Q: The target is a DUF4160 domain-containing protein from Sulfobacillus thermosulfidooxidans.

Target sequence: MPKIAEWGRIRIYMYYPPKEHPPCHIHIKGIGCEVSVDFLGNILKGISICFSTSEWKNVMNWINNHQKELQENCTRAQNHRNLNSIPYP

Starting binder: SMAALKKAFTALIKAGDVEGIAKIFINEPGVSEEELSALYTQVFKEVNGKEPSLAQQDELDKVYEEVRKQQ

Folding the sequences together gives this model.
Amino acid sequence: MPKIAEWGRIRIYMYYPPKEHPPCHIHIKGIGCEVSVDFLGNILKGISICFSTSEWKNVMNWINNHQKELQENCTRAQNHRNLNSIPYP
Amino acid sequence: SMAALKKAFTALIKAGDVEGIAKIFINEPGVSEEELSALYTQVFKEVNGKEPSLAQQDELDKVYEEVRKQQ
Repeated sequence: MPKIAEWGRIRIYMYYPPKEHPPCHIHIKGIGCEVSVDFLGNILKGISICFSTSEWKNVMNWINNHQKELQENCTRAQNHRNLNSIPYP
Repeated sequence: SMAALKKAFTALIKAGDVEGIAKIFINEPGVSEEELSALYTQVFKEVNGKEPSLAQQDELDKVYEEVRKQQ
């Protein structure tokens, strides 16, 4: 799957859209946990409680710090081009 | 179809064919990657009794990137 960031047990993915799926969101995965969020940090699917408060705060800060890279990757995903890895933090 | 994809994932997971799994994720234009990911995780659990480990997920992600770059 298209992984754009990782640290510790957390893996972050941005999926290539099918024709009808919105492309500008990410999937945050851990062991037994998956939450999808938009670039504003709004949860689209899943429940953040399976991540620790610290883990979740770190993910939200990362989203805020990398808005430009996330938007560029969303444009690339929409055009089916390879995505860029985004550093943590 | 989802039934055909489930059968393909079952065979590939049993065979340990990580490249074949990655090709499904890349080459199935009619199914979202979210749906494919959910199905893969479900079938992996059915075959192996547990969800993919982080190491197994990391291997699939690496092979996915290699296959995508070749196409």

A: Every structure and outcome here is a computed view of the interface, with no laboratory measurement behind it.

Q: In the starting binder, our reference, L54 rests against target R9 and I31, and R68 against target Y16. Do L54Y and R68M compromise recognition?

A: Yes, predicted recognition is compromised. The mutant has no reliable placement, so its contacts are unknown. Tyrosine may be too bulky beside target I31, but either mutation could be responsible.

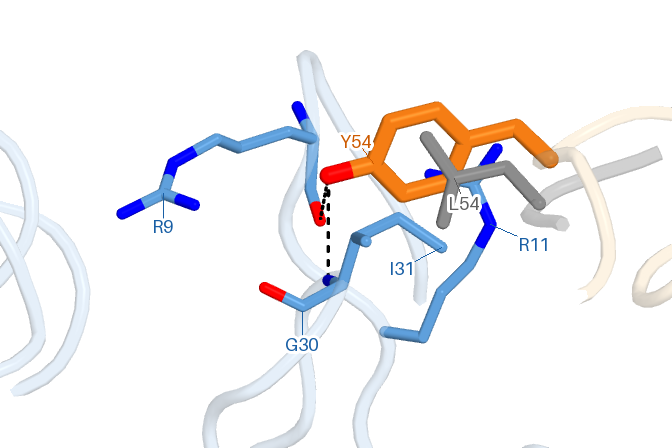
L54Y near target R9, R11 and I31, with the old side chain gray, the new one orange and target residues blue. Each close-up shows one of several predicted models, with close polar atoms joined by dashes; the text counts only contacts that most of the models share.

Q: Binder E33 lies against target Y15. Does a mutant with E33R, L54A and R68H hold on more tightly?

A: Seemingly not; its predicted grip loosens greatly, and no dependable pose emerges. Reversing one charge and shortening two contacting side chains could each contribute.

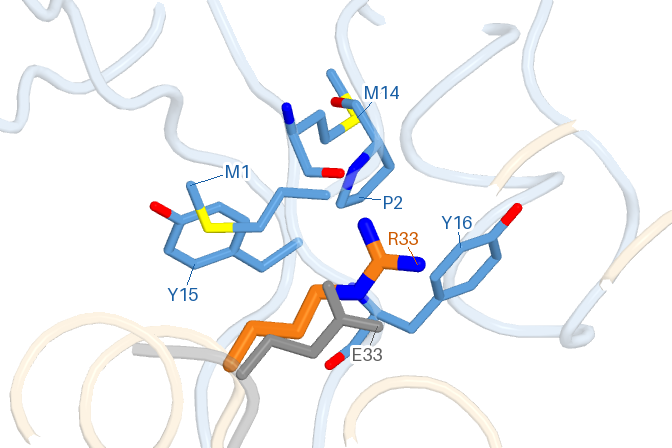
E33R, overlaid on the reference pose, near target M1, Y15 and Y16.

Q: Binder E34 contacts target Y15 and H27 and pairs with K45. Binder D61 hydrogen-bonds to target Y13 and the M1 backbone, and pairs with K3. Do E34D and D61K weaken or strengthen the association?

A: They weaken it sharply in the prediction, leaving the pose uncertain. Lysine would put a positive charge beside target K3, and aspartate may lack glutamate's reach.

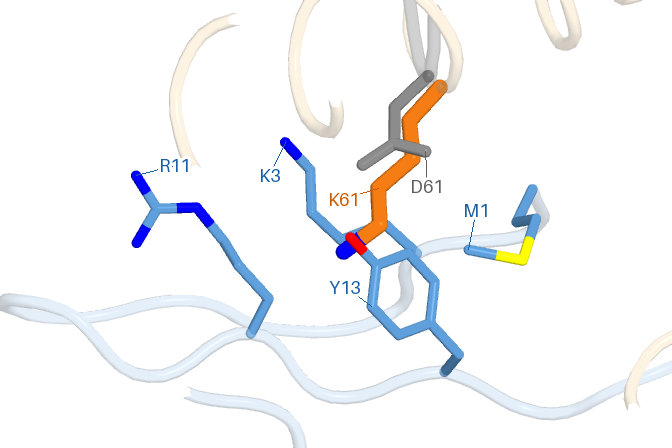
D61K, overlaid on the reference pose, near target M1, K3 and Y13.

Q: Binder S32 has no steady contact, while E33 and E34 both meet target Y15. True or false: with S32V, E33N and E34Q, the binder no longer binds as well as the reference.

A: True, it is predicted to bind far less well, with no trustworthy placement. Amides can still hydrogen-bond, so the lost negative charges may matter.

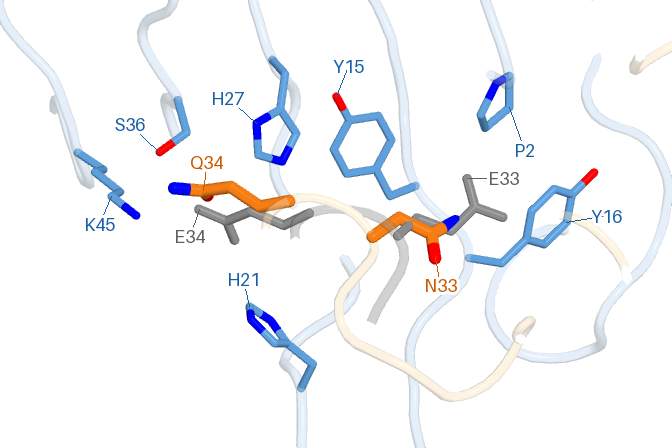
E34Q and E33N, overlaid on the reference pose, near target Y15, H27 and K45.

Q: Binder S37 touches target M1 and hydrogen-bonds to K29; binder R68 meets target Y16. Which direction does binding move with S37D and R68W?

A: Upward, by prediction, and this mutant becomes the reference. D37 keeps the M1 contact and forms a salt bridge with target K29, despite the like charge of target E34 nearby. W68 lies against target Y16 and hydrogen-bonds to N82. Both the charge pair and the broad ring plausibly help.

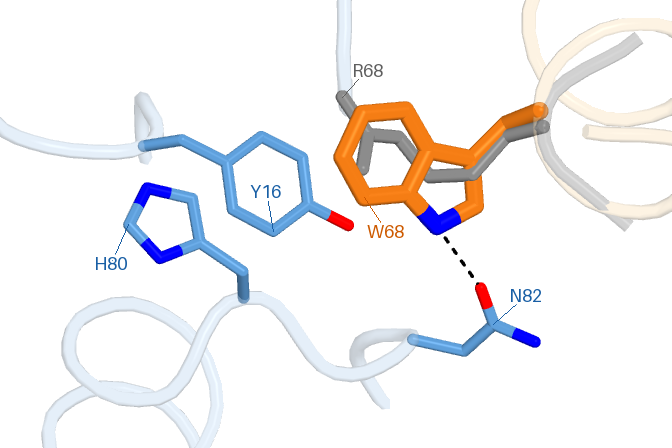
R68W near target Y16, H80 and N82.

Q: Binder L54 now touches target R9, R11 and I31, and Q57 grazes M1, Y13 and K29. Binder D58 pairs with target K3 and R11, close to E6. Do L54I, Q57T and D58N compromise recognition?

A: Yes, severely in the prediction, and the pose is unresolved. Asparagine cannot form those salt bridges, and beta-branched isoleucine and threonine may suit the helix less.

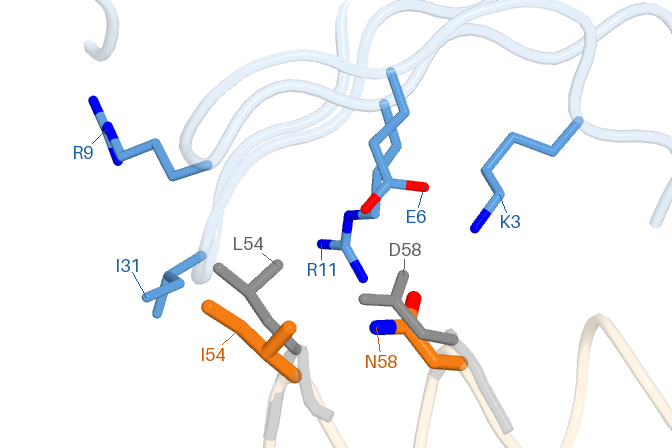
D58N and L54I near target K3, R9, R11 and I31.

Q: Binder E34 pairs with target K45, binder D37 pairs with target K29, and binder Y64 covers target M1 and P2. Does the E34A, D37E, Y64V mutant hold on more tightly?

A: Seemingly not; its modelled grip is far looser, with no settled pose. Alanine and valine probably give up too much contact surface, masking whatever the longer acid does.

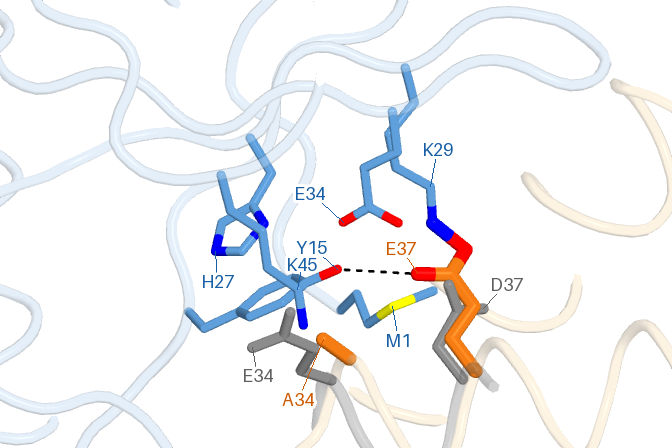
D37E and E34A near target Y15, K29 and K45.

Q: Binder F25 touches target M1, and binder E34 meets target Y15 and K45. Do F25Q and E34I weaken or strengthen the association?

A: They are predicted to weaken it. Q25 still touches target M1, I34 meets Y15 and H27, and binder E33 gains contact with target Y16, including a backbone hydrogen bond. These gains may not repay the lost K45 salt bridge and the more polar neighbor for M1.

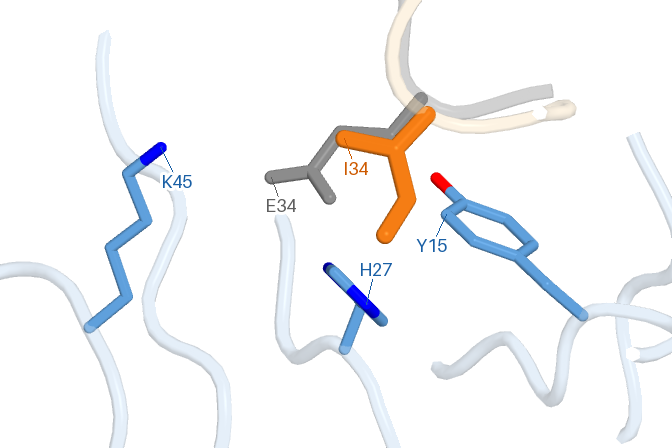
E34I near target Y15, H27 and K45.

Q: Binder F25 meets target M1, and binder E33 and E34 meet target Y15. True or false: with F25R, E33D and E34G, binding falls below the reference.

A: True, predicted binding falls a long way. R25 sits near the like charge of target K29, D33 keeps Y15, and G34 only brushes it. Binder D61 loses its hydrogen bond to target M1. Repulsion and lost packing probably combine.

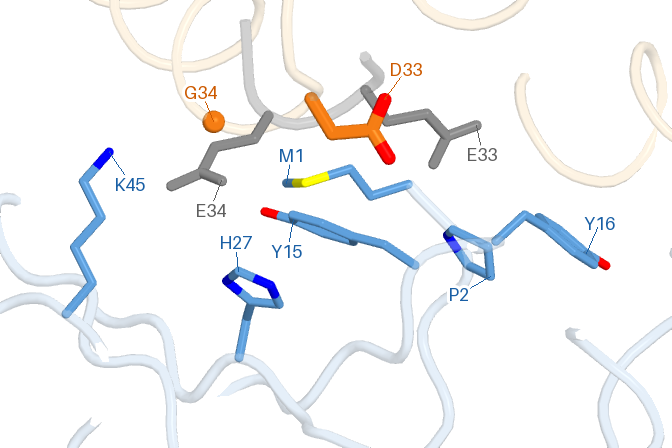
E33D and E34G near target Y15, H27 and K45.

Q: At the same pair of binder glutamates beside target Y15, which direction does binding move with E33Q and E34L?

A: Steeply downward, as modelled. Q33 touches target Y15 and K19. L34 leaves Y15 for target H27, E34 and K45, without a salt bridge, and binder E28 gains a backbone hydrogen bond to target K19. The binder seems to shift into a poorer fit.

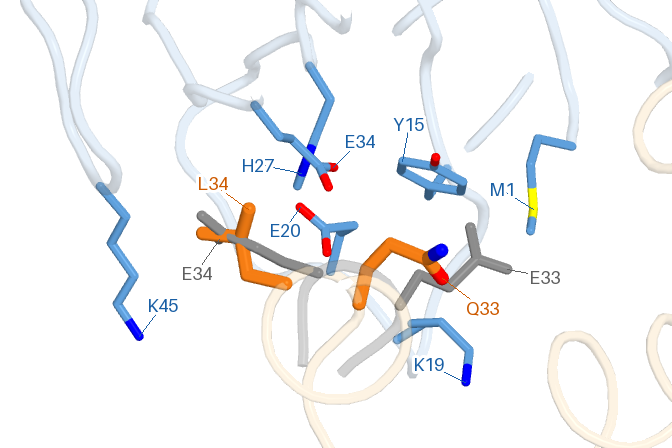
E33Q and E34L near target Y15, K19 and K45, with the old binder overlaid on the new pose.

Q: Binder D37 pairs with target K29, and binder D58 with target K3 and R11. Do D37K and D58W compromise recognition?

A: Yes, predicted recognition suffers badly, and no convincing pose appears. Both mutations remove acids facing positive charges, a likely cause.

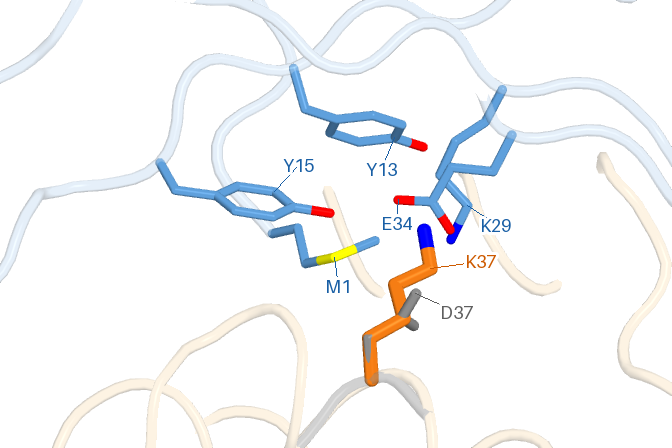
D37K, overlaid on the reference pose, near target M1, K29 and E34.

Q: Does D37K hold on more tightly when combined with L54N, beside target I31, and Q57M, where glutamine skims target Y13 and K29?

A: Seemingly not; the computed grip loosens drastically and the placement is unreliable. Lysine facing target K29 is again suspect, as is losing leucine's nonpolar contact. This says little about Q57M alone.

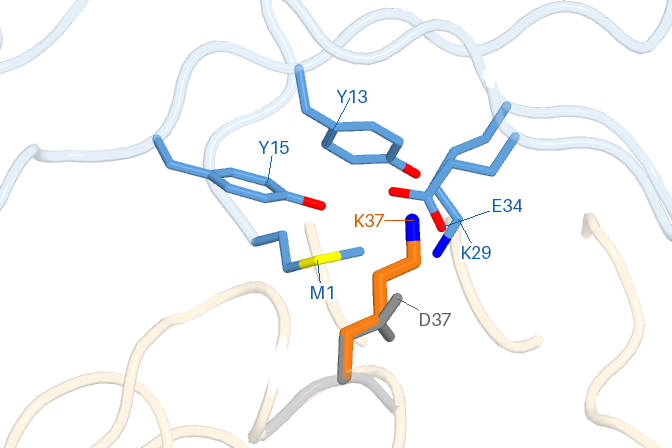
D37K, overlaid on the reference pose, near target Y13, Y15 and K29.

Q: Binder F25 touches target M1, P52 has no steady partner, and Q57 only skims the target. Do F25L, P52M and Q57M weaken or strengthen the association?

A: They strengthen it greatly in the prediction, making this the reference. L25 keeps target M1, M52 grazes I31, and M57 settles against R11, Y13 and K29. Binder E33 gains target M1 and a hydrogen bond to the Y16 backbone, and binder D37 hydrogen-bonds to target Y15. Flexible methionine probably suits the tyrosine ring and the hydrocarbon stems of arginine and lysine, though no mutation can be credited alone.

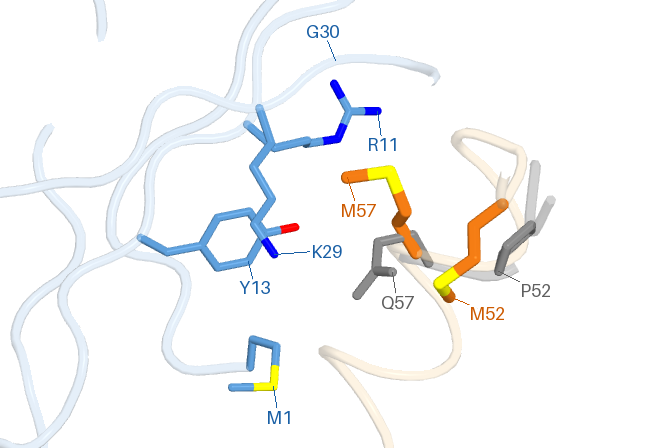
Q57M and P52M near target R11, Y13 and K29.

Q: Binder L25 contacts target M1, and M52 brushes target I31. True or false: with L25F and M52Y, the binder no longer matches the reference.

A: True, it is expected to bind much less well. F25 keeps target M1 and Y52 rests on I31, but binder E33 loses target P2, and binder E34 loses Y15 and a hydrogen bond to H27. The larger rings may nudge that helix out of position.

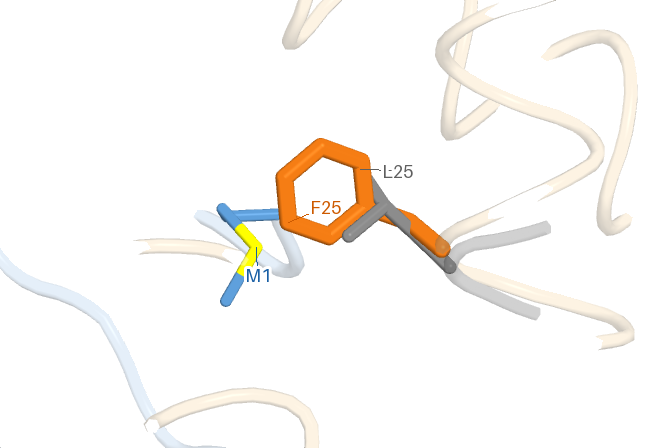
L25F beside target M1.

Q: Binder E33 touches target M1, P2 and Y15 and bonds to the Y16 backbone; binder Y64 covers target M1 and P2. Which direction does binding move with E33V and Y64G?

A: Far downward, by prediction. V33 retains only target Y15, and G64 hardly reaches M1. Binder D37 and D61 lose their links to target M1, and binder W68 loses target R81. Uncovering the target's N-terminus probably loosens the surrounding contacts.

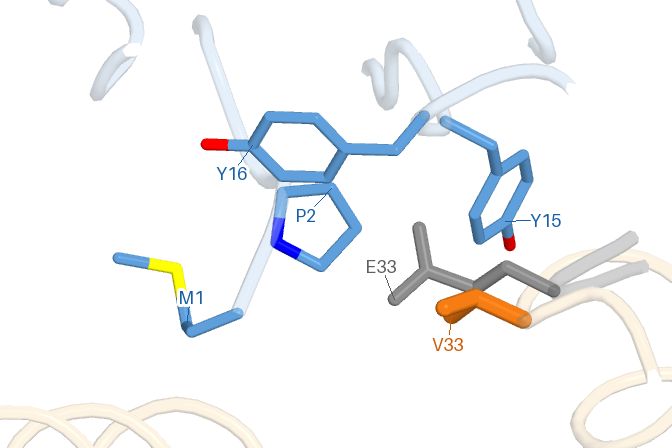
E33V near target M1, P2, Y15 and Y16.

Q: Binder E51 touches target G32, D58 pairs with target K3 and R11, and Y64 covers target M1 and P2. Do E51L, D58I and Y64S compromise recognition?

A: Yes, heavily in the prediction, with no credible pose. Removing both the salt bridges and the aromatic cover is a plausible cause.

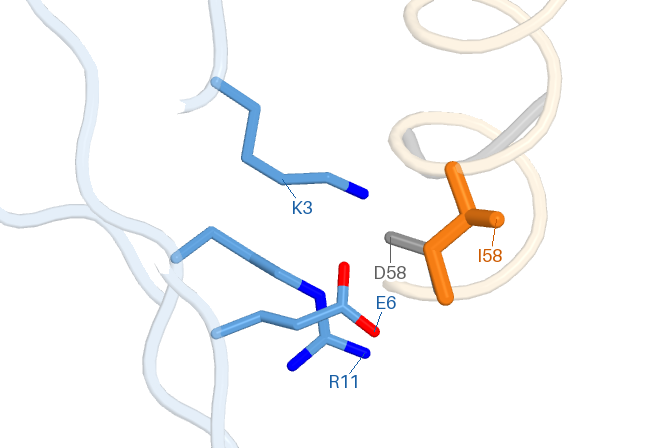
D58I, overlaid on the reference pose, near target K3, E6 and R11.

Q: Binder E33 bonds to the backbone of target Y16, while binder W68 spans target Y16, H80, R81 and N82. Does the E33W, W68E mutant hold on more tightly?

A: Seemingly not; its predicted grip is much weaker and its placement uncertain. Tryptophan may crowd position 33, while glutamate offers little flat surface at 68.

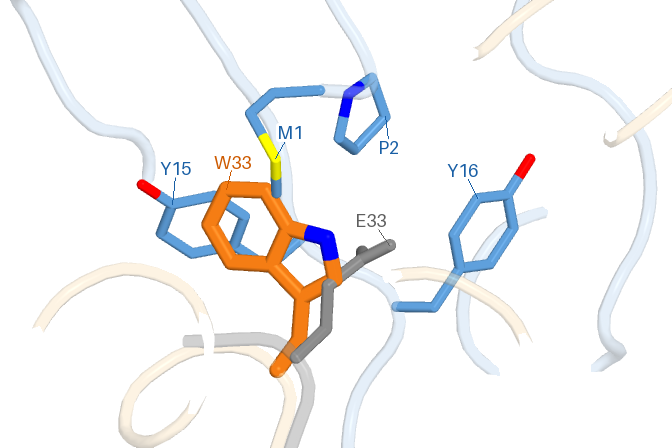
E33W, overlaid on the reference pose, near target P2, Y15 and Y16.

Q: Binder E33 reaches target M1, P2, Y15 and Y16, and binder E51 touches target G32. Do E33Y and E51M weaken or strengthen the association?

A: They weaken it considerably, as computed. Y33 meets target Y15 and Y16 without the backbone bond, and M51 merely skims I31 and G32. Binder W68 trades packing against target R81 and N82 for a hydrogen bond to N82. A ring seems a poor substitute for glutamate, though E51M may contribute.

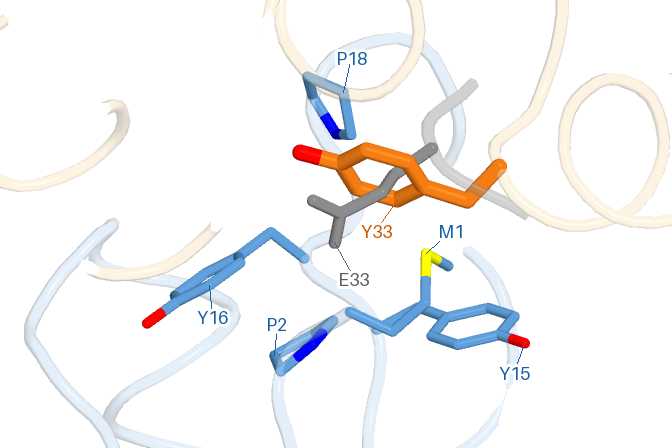
E33Y near target M1, Y15 and Y16.

Q: Binder E34 touches target Y15 and hydrogen-bonds to H25 and H27; binder L54 rests against target R9 and I31. True or false: with E34V and L54E, the binder binds less well than the reference.

A: True, and the predicted drop is large. V34 touches target Y15 and H27 but loses both hydrogen bonds. E54 keeps target R9 and I31 and adds a salt bridge with R11, while binder M57 loses target K29. The new charge pair apparently cannot offset the losses.

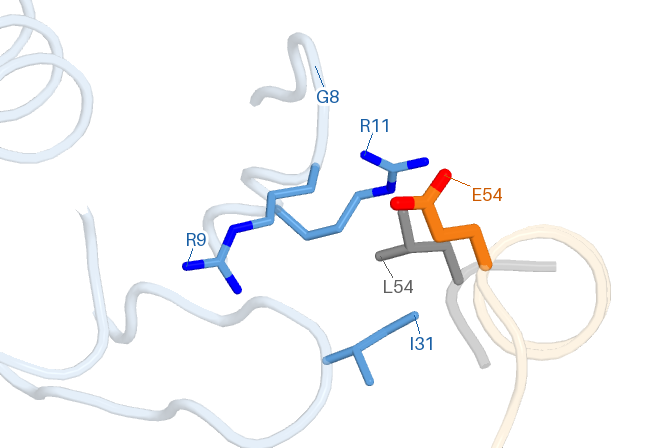
L54E near target R9, R11 and I31.

Q: Which design comes out best, and what does this target want?

A: The best carries F25L, S37D, P52M, Q57M and R68W. Its modelled interface is confident, and its predicted binding is far better than the start's.

Its sequence: SMAALKKAFTALIKAGDVEGIAKILINEPGVSEEELDALYTQVFKEVNGKEMSLAQMDELDKVYEEVWKQQ

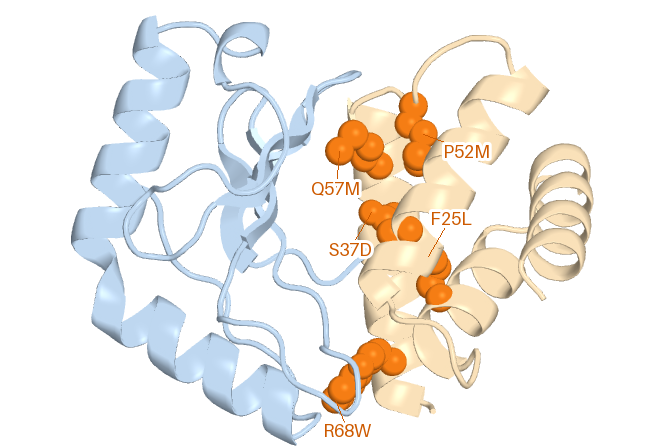
The final complex, with the target pale blue, the binder pale orange and side chains that differ from the start as orange spheres.

A: The predictions favor acids at binder 37, 58 and 61, facing target K29, R11 and K3. They favor glutamate at binder 33 and 34, hydrogen-bonding to the backbone of target Y16 and to target H25 and H27. Nonpolar contacts complete the interface: binder L25 and Y64 around target M1, L54 against target R9 and I31, M57 across target R11, Y13 and K29, and W68 beside target Y16 and H80 to N82.

They disfavor positive or neutral replacements for those acids, small residues at 64, and added bulk at 25 and 52 together. Because every mutant combines mutations, these preferences are inferences from groups of changes.